Designing an antibody Fv against a bacterial HicA family toxin

The target is a bacterial addiction module toxin of the HicA family: MIHHLKNTPVRKLIRALEQDGFQYRKRKGSQRVYRHPDGRRVVIHYYHAKDTLPPGTLKSFLDGTKWNIDDLKRLRLRRTS

The starting Fv, with its heavy chain (HC) and light chain (LC) each numbered sequentially, is: VH: EVQLVESGGGLVQPGGSLRLSCAASGFILGNYALSWVRQAPGKGLEWVSLILRSRSYIYYADSVKGRFTISRDNSKNTLYLQMNSLRAEDTAVYYCARTAILEGGDLDYVWGQGTLVTVSS VL: DIQMTQSPSSLSASVGDRVTITCQASQDDGGPVNWYQQKPGKAPKLLIYDGDKLATGVPSRFSGSGSGTDFTFTISSLQPEDIATYYCQQLSPNQWTFGQGTKVEIK

Structure prediction before any mutation:
Amino acid sequence: MIHHLKNTPVRKLIRALEQDGFQYRKRKGSQRVYRHPDGRRVVIHYYHAKDTLPPGTLKSFLDGTKWNIDDLKRLRLRRTS
Amino acid sequence: EVQLVESGGGLVQPGGSLRLSCAASGFILGNYALSWVRQAPGKGLEWVSLILRSRSYIYYADSVKGRFTISRDNSKNTLYLQMNSLRAEDTAVYYCARTAILEGGDLDYVWGQGTLVTVSS
Amino acid sequence: DIQMTQSPSSLSASVGDRVTITCQASQDDGGPVNWYQQKPGKAPKLLIYDGDKLATGVPSRFSGSGSGTDFTFTISSLQPEDIATYYCQQLSPNQWTFGQGTKVEIK
């Protein structure tokens, strides 16, 4: 799963969060918190929307989203076969 | 019309087992997070279990861990709760529930009508 | 686990009274808080979500406020049809925990 997103800019990750119903909550420096009404919580660290996330940070992002591979296809983060 | 309909409740002895079903209509059940919530007679609501879109994310209340198993069958558009080692305190009406973001960003919660489980000698 | 402590357990008020119910979460920033109304023999109905947002079709006399660990639900002018039990719920990534409920009756 992480391998499919290594070069994905943060702006695409944020668009996908918003499409999935996450709402921006607060900012502390480079840290931004998104919450979903179902209780999911995502913290994302970046300075510029075109940045990409390091593998460890990307894993933490994905763990917070609870996305599976079908979600990545639905949210246009991975090509459909 | 979006609906959830629970079934499979009934009378069972302590230590017994029962499987509840929650049939969904009007939506694809596998696209949503789903939960079981129970209510003992005359008591409040108690969350029981949660399953996310990914089947890898399943959670239980401490009171039912190891005894209850949530699952879903997307081909039948049905959520299940397998209840084993039943106790008198498991007596309750069991609801299934779904949450979703509506068009326009509003939140929607869909609940079934509930099914009664009675655990008694 | 998250715990939600709801108070009072019951109350009686007159039509037109302001009614206030509180919930205290055991954890700060434990997730959004919802408020439900439940009438006898019926499934719960969502009134307030994410602390202060009114669900579609819910009368404006219902409101919610609070943050952190302290949350408040208010009925600004109690109506006869508001006789019900009210519940708070906090939704974390792995638990959807309810408060104990508040039974509201008319004097």
């Amino acid at each position: 799963m992480i391998h499919h997103l290594k070069n994905t800019p943060v702006r695409k990750l944020i668009r996908a969060l918003e499409q999935d119903g996450f709402q921006y909550r607060k900012r502390k420096g480079s840290q931004r918190v998104y919450r979903h009404p179902d209780g999911r919580r995502v913290v994302i660290h970046y300075y510029h929307a075109k940045d990409t996330l390091p593998p460890g940070t990307l894993k933490s992002f994905l763990d917070g989203t609870k996305w599976n591979i079908d979600d990545l296809k639905r949210l246009r983060l991975r090509r459909t076969s | 019309e979006v609906q959830l309909v629970e079934s499979g409740g009934g009378l069972v002895q302590p230590g017994g087992s029962l499987r509840l079903s929650c049939a969904a209509s009007g939506f694809i059940l596998g696209n949503y997070a789903l939960s079981w919530v129970r209510q003992a007679p005359g008591k409040g609501l108690e969350w029981v279990s949660l399953i996310l879109r990914s089947r890898s994310y399943i959670y239980y209340a401490d009171s039912v861990k190891g005894r209850f198993t949530i699952s879903r069958d997307n081909s039948k558009n049905t959520l299940y709760l397998q209840m084993n080692s039943l106790r008198a305190e498991d007596t309750a009406v069991y609801y299934c529930a779904r949450t979703a973001i509506l068009e326009g960003g509003d939140l929607d919660y869909v609940w079934g009508q509930g099914t009664l489980v009675t655990v008694s000698s | 686990d998250i715990q939600m402590t709801q108070s009072p357990s019951s109350l009686s008020a007159s039509v037109g009274d302001r009614v206030t119910i509180t919930c205290q979460a055991s954890q700060d920033d434990g997730g959004p808080v919802n408020w439900y109304q439940q009438k006898p023999g019926k499934a719960p109905k969502l009134l307030i979500y994410d602390g202060d947002k009114l669900a579609t079709g819910v009368p404006s006399r219902f409101s919610g406020s609070g943050s952190g660990t302290d949350f408040t639900f208010t009925i600004s002018s109690l109506q006869p049809e508001d006789i019900a039990t009210y519940y708070c719920q906090q939704l974390s990534p792995n638990q959807w925990t309810f408060g104990q409920g508040t039974k509201v009756e008319i004097k």

Nothing here is measured in a lab: every structure and outcome comes from a computational prediction.

Candidate 1. Applied to the starting design, LC S92G is predicted to be binding-neutral. Serine and glycine at this CDR-L3 position both only graze target Asp38 and Gly39, so the hydroxyl seems dispensable. Nearby LC Asn94 gains a hydrogen bond to target Lys66, but the starting design remains the parent sequence.

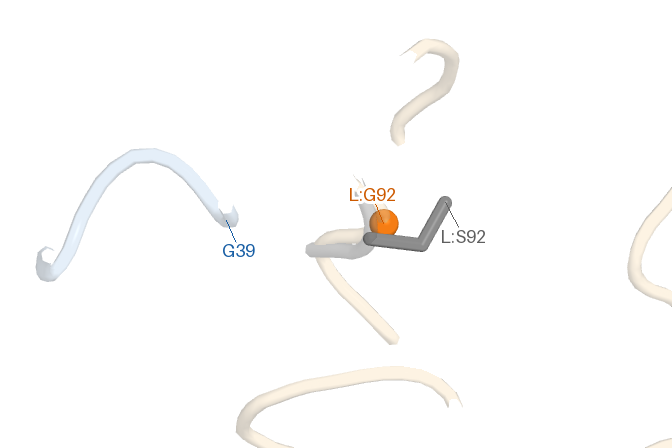
LC S92G beside target Gly39, with the old side chain gray, the new one orange and the target blue. These views use one predicted model apiece and draw its polar contacts as dashes; the discussion ignores those that don't recur across predictions.

Candidate 2. With HC R53W, T99R and L107E, the modelled grip on the target is much looser than before. No reliable pose emerges, so only the old contacts offer clues. In CDR-H2, HC Arg53 forms a salt bridge with Asp71 on a target helix, which tryptophan cannot do. The CDR-H3 edits put charges where HC Thr99 brushes target Asp38 and HC Leu107 rests on target Pro37. Any of these could be costly, and all are dropped.

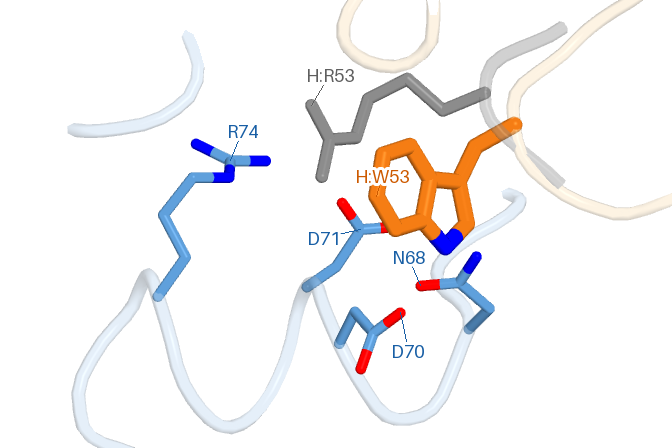
HC R53W laid onto the parent's pose, near target Asn68, Asp70, Asp71 and Arg74.

Candidate 3. With HC I101Y, the predicted association seems to hold. The isoleucine in CDR-H3 lies against target Pro37, whereas the longer tyrosine reaches target Gly21. One loop contact apparently substitutes for another, and the parent sequence stays.

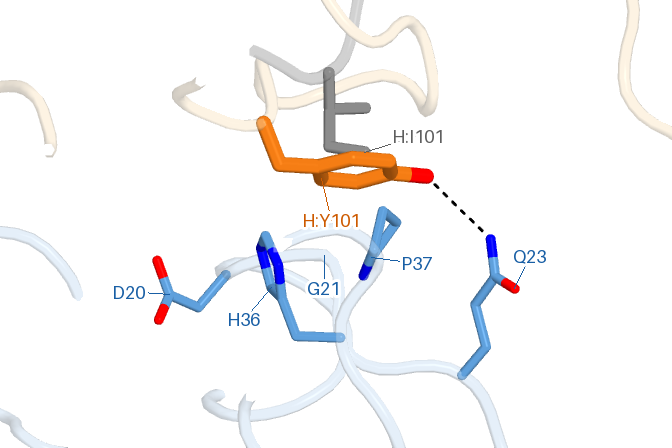
HC I101Y among target Gly21, Gln23, His36 and Pro37.

Candidate 4. The computed binding call for HC L52K with LC P32L is a large loss. In the parent sequence, HC Leu52 leans on target Lys66, and LC Pro32 in CDR-L1 covers target Pro37 and Gly39. Lysine beside lysine may repel, and replacing proline may reshape the loop. The candidate cannot be placed with confidence, and both edits are discarded.

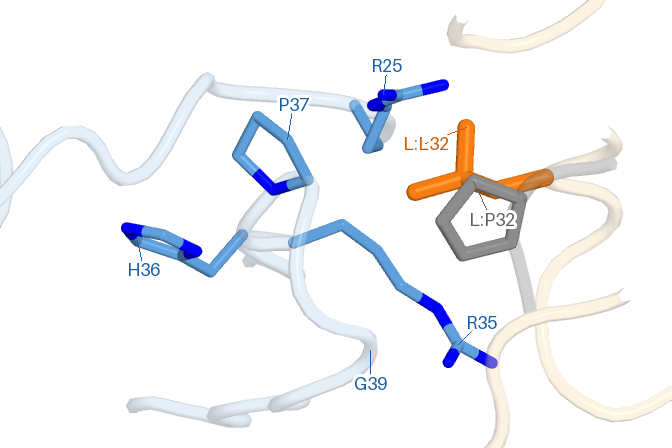
LC P32L laid onto the parent's pose, near target Arg35, His36, Pro37 and Gly39.

Candidate 5. Under HC S54Y with LC D29W and S92N, predicted affinity goes down. Large rings replace HC Ser54, which touches target Asn68, and LC Asp29, which pairs with target Arg35 and Arg41. LC Ser92 has little contact to lose. Crowding is plausible, but the pose is too uncertain to show it, and nothing is kept.

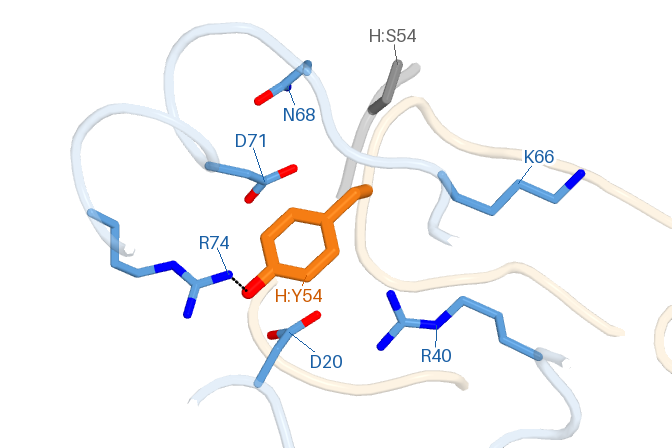
HC S54Y near target Lys66, Asn68, Asp71 and Arg74.

Candidate 6. Carrying LC D29I, the modelled complex appears as stable as that of the parent sequence, which stays. Isoleucine gives up both salt bridges and a backbone hydrogen bond to target Arg35. Other contacts shift too: HC Ala33 meets target Asp38, and HC Tyr109 bonds to the backbone of target Pro37. These gains may compensate, or the salt bridges may be worth little, as is common for exposed charge pairs.

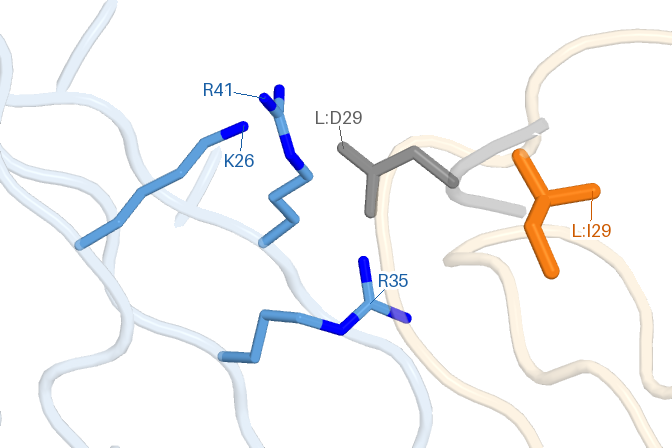
LC D29I near target Lys26, Arg35 and Arg41.

Candidate 7. Together, HC Y57F and LC D29S are predicted to leave binding about the same. Phenylalanine lies against target Lys66 as tyrosine does, suggesting that the ring suffices in this CDR-H2 contact. Serine only skims target Arg41, so the LC Asp29 salt bridges again look expendable. Neither edit is adopted.

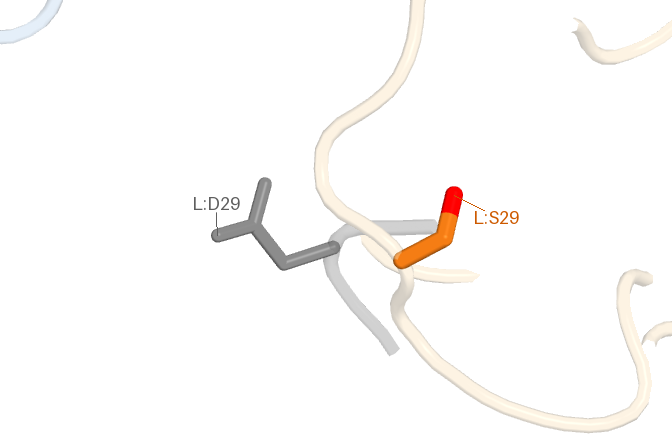
LC D29S with the parent laid onto the new pose, where no target residue is close enough to draw.

Candidate 8. The HC A33T, LC G30L variant's predicted grip is no tighter or looser than before. Threonine in CDR-H1 turns a glancing contact with target Asp38 into packing and a hydrogen bond. LC Leu30 gains a backbone hydrogen bond to target Arg35, while LC Asp29 loses its own and both salt bridges. The changes may cancel, and the parent sequence stands.

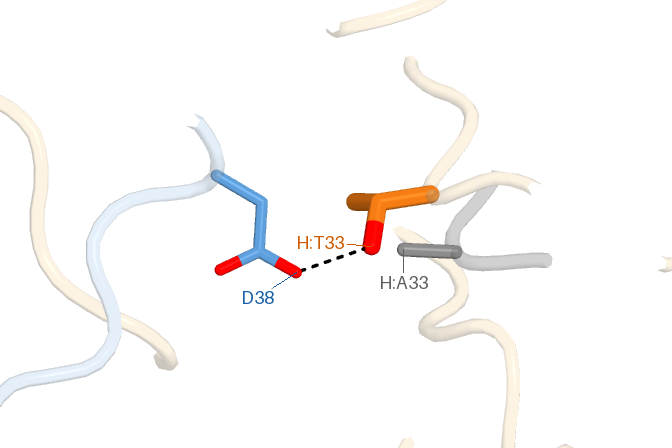
HC A33T beside target Asp38.

Candidate 9. With HC R53Y plus LC G30Q and L91F, the modelled association seems to deteriorate sharply, leaving no trustworthy pose. The salt bridge to target Asp71 is again impossible, glutamine adds bulk near target Arg35, and a ring replaces the CDR-L3 leucine touching target Asp38. Both candidates lacking HC Arg53 fare badly, though neither isolates it. The edits are set aside.

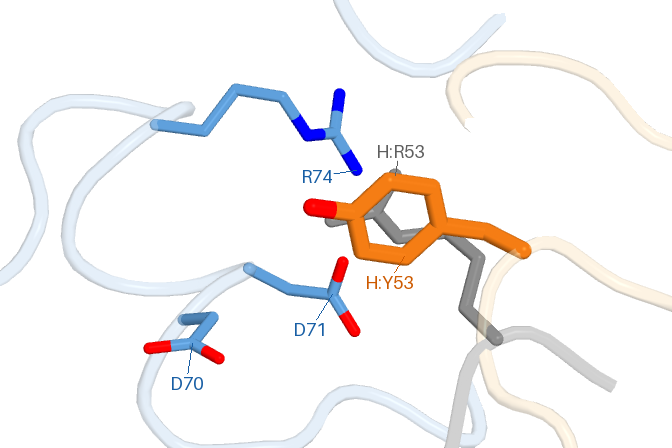
HC R53Y near target Asp70, Asp71 and Arg74.

Candidate 10. The predicted binding call for HC I101A with LC W96F is a loss. Alanine offers target Pro37 less nonpolar surface than isoleucine. In CDR-L3, phenylalanine lacks the ring NH with which tryptophan can bond to the backbone of target Asp38. Weaker support for this target loop is one possible cause, but the new pose is unreliable. Neither edit is kept.

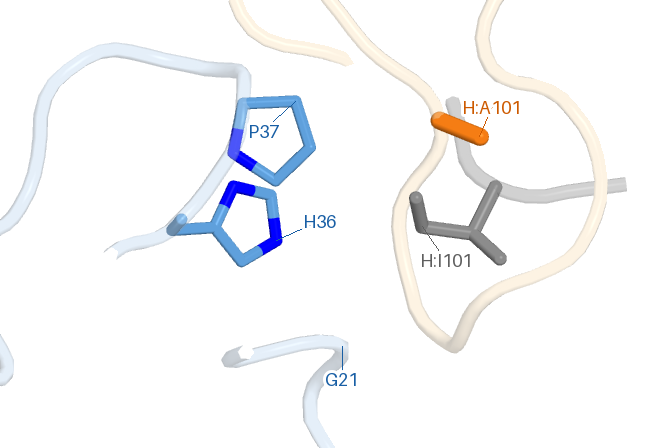
HC I101A near target Gly21, His36 and Pro37.

Candidate 11. Under HC L52Q and Y57W with LC L91S, computed affinity holds steady. Both new HC residues keep contact with target Lys66, and the tryptophan also reaches target Asp63. Serine loses the leucine's packing against target Asp38, and the LC Trp96 hydrogen bond disappears. Added and lost contacts may balance, and the parent sequence is unchanged.

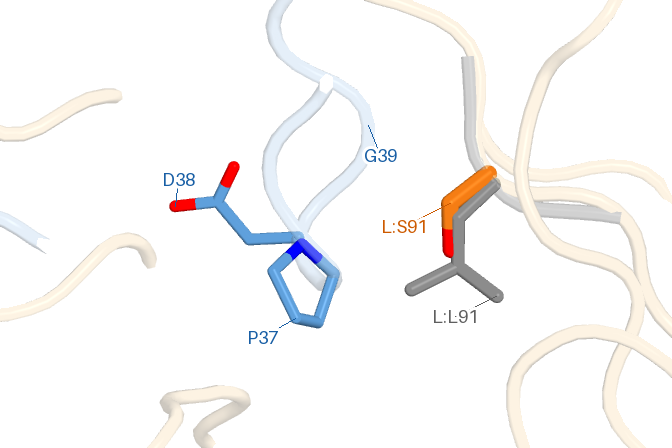
LC L91S near target Pro37, Asp38 and Gly39.

Candidate 12. Carrying LC D29N and G30L, the predicted complex appears about as stable as before. Asparagine keeps the backbone hydrogen bond to target Arg35 without the salt bridges. Leucine adds a similar bond and, unlike glycine, reaches Lys26 and Val33 on the target's strands. The extra packing brings no net benefit, so the edits are not retained.

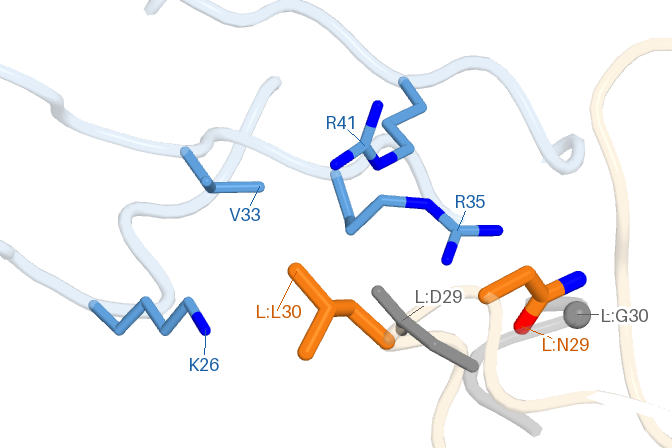
LC D29N and G30L near target Lys26, Val33, Arg35 and Arg41.

Candidate 13. Applied to the parent sequence, LC P32F is predicted to favor binding. Where proline touches target Pro37 and Gly39, phenylalanine spreads across Arg35, His36 and Pro37. A flat ring suits arginine and proline surfaces, which probably contributes to the gain. HC Ala33 and Tyr109 also engage the target loop, and LC Gly31 bonds to target Arg35 as LC Asp29 lets go of it. This becomes the parent sequence.

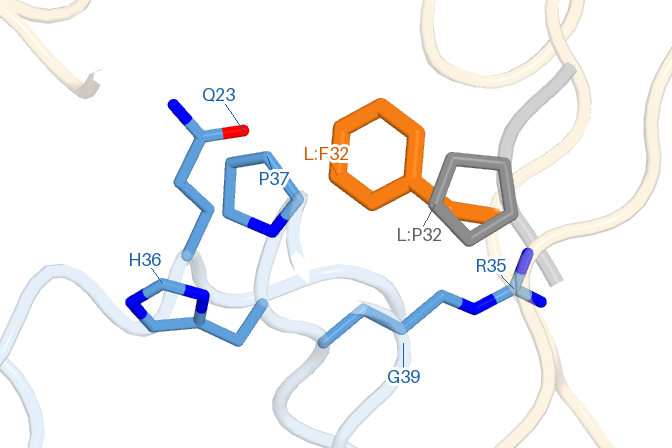
LC P32F among target Gln23, Arg35, His36, Pro37 and Gly39.

Candidate 14. With HC L107V and LC G30D, the modelled grip is tighter than before. Valine preserves the leucine's contact with target Pro37. Aspartate trades the glycine's backbone hydrogen bond to target Arg35 for one to Arg25, and adds salt bridges with target Lys26 and Arg41. LC Asp29 also regains target Arg35. An acid plausibly suits this basic patch, though the edits are not tested separately. Both enter the parent sequence.

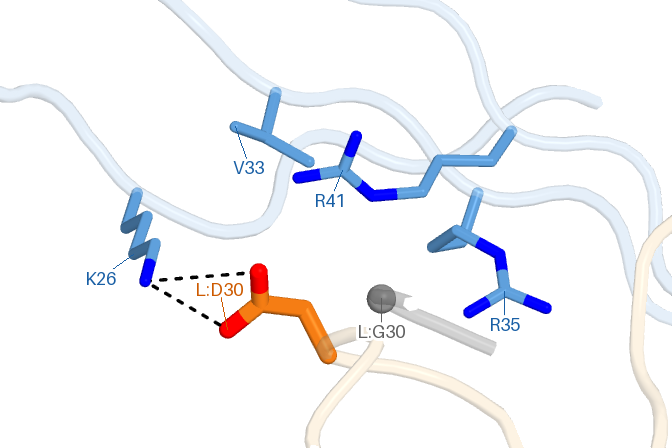
LC G30D near target Lys26, Val33, Arg35 and Arg41.

Candidate 15. With HC T99V and I101V, the predicted association seems to improve. The valines keep what their predecessors touch in the current parent sequence: target Pro37 and Asp38 for HC position 99, and Gly21 and Pro37 for HC position 101. HC Leu52 now reaches target Asp38 as well. Compact nonpolar side chains may seat the loop more snugly, but such similar contacts explain little. Both edits are carried forward.

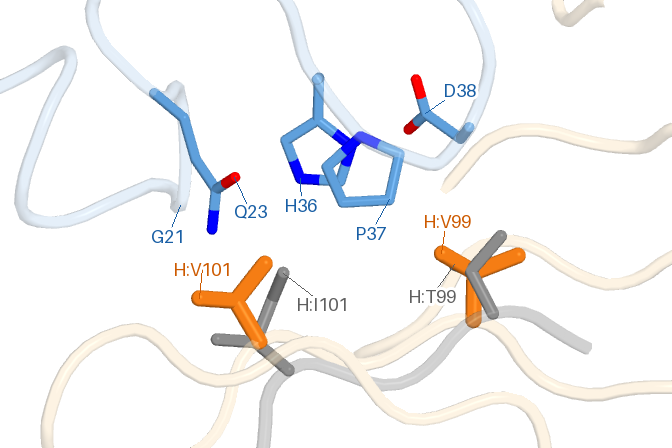
HC T99V and I101V around target Gly21, His36, Pro37 and Asp38.

Candidate 16. The computed binding call for HC L34M and R55S with LC L91V is a gain. Neither HC position touches the target consistently, before or after. LC Val91 keeps the backbone hydrogen bond to target Arg35 and shifts its packing from Pro37 to Asp38. LC Phe32 gains target Gln23, while LC Asp30 loses its salt bridge to target Arg41 and LC Trp96 loses its hydrogen bond. The contacts do not single out a cause, and all three edits are kept.

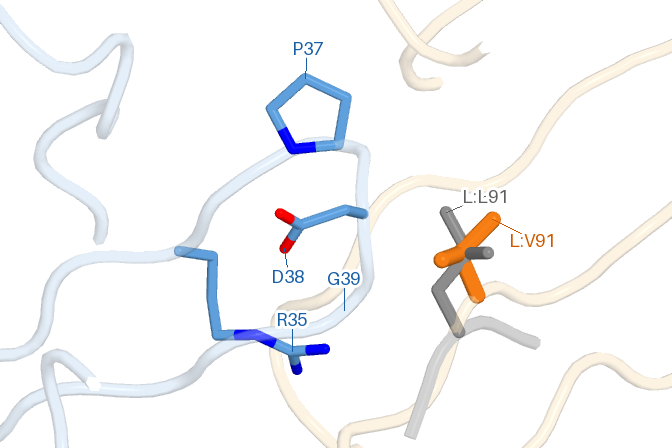
LC L91V near target Arg35, Pro37, Asp38 and Gly39.

The best design is candidate 16, with a confidently modelled interface and far better predicted binding than the start. It carries HC L34M, R55S, T99V, I101V and L107V with LC G30D, P32F and L91V: VH: EVQLVESGGGLVQPGGSLRLSCAASGFILGNYAMSWVRQAPGKGLEWVSLILRSSSYIYYADSVKGRFTISRDNSKNTLYLQMNSLRAEDTAVYYCARVAVLEGGDVDYVWGQGTLVTVSS VL: DIQMTQSPSSLSASVGDRVTITCQASQDDDGFVNWYQQKPGKAPKLLIYDGDKLATGVPSRFSGSGSGTDFTFTISSLQPEDIATYYCQQVSPNQWTFGQGTKVEIK

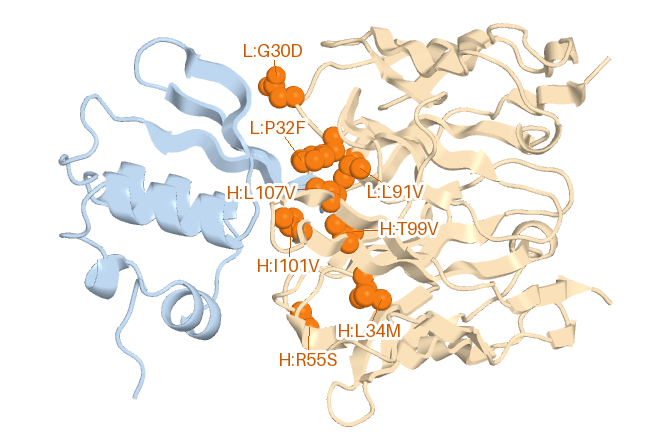
The final complex, with the target pale blue, the binder pale orange and side chains that differ from the start as orange spheres.

The predictions favor a binder that encloses target Pro37 and Asp38 with mostly compact, nonpolar side chains: valines at HC 99, 101 and 107 and LC 91, supported by HC Ala33, Leu52 and Tyr109. An aromatic ring at LC 32, spanning target Arg35 to Pro37, has the clearest support, since it is the only gain from a single edit. Acids at LC 30 and 50 suit target Lys26 and Arg25, while the charge at LC 29 looks optional in the starting design. In CDR-H2, the predictions favor keeping HC Arg53 opposite target Asp71 and a ring at HC 57 against target Lys66. They caution against charges at HC 52, 99 and 107, rings at HC 53 and 54, and trimming HC 101 and LC 96 together, although each warning comes only from combined edits.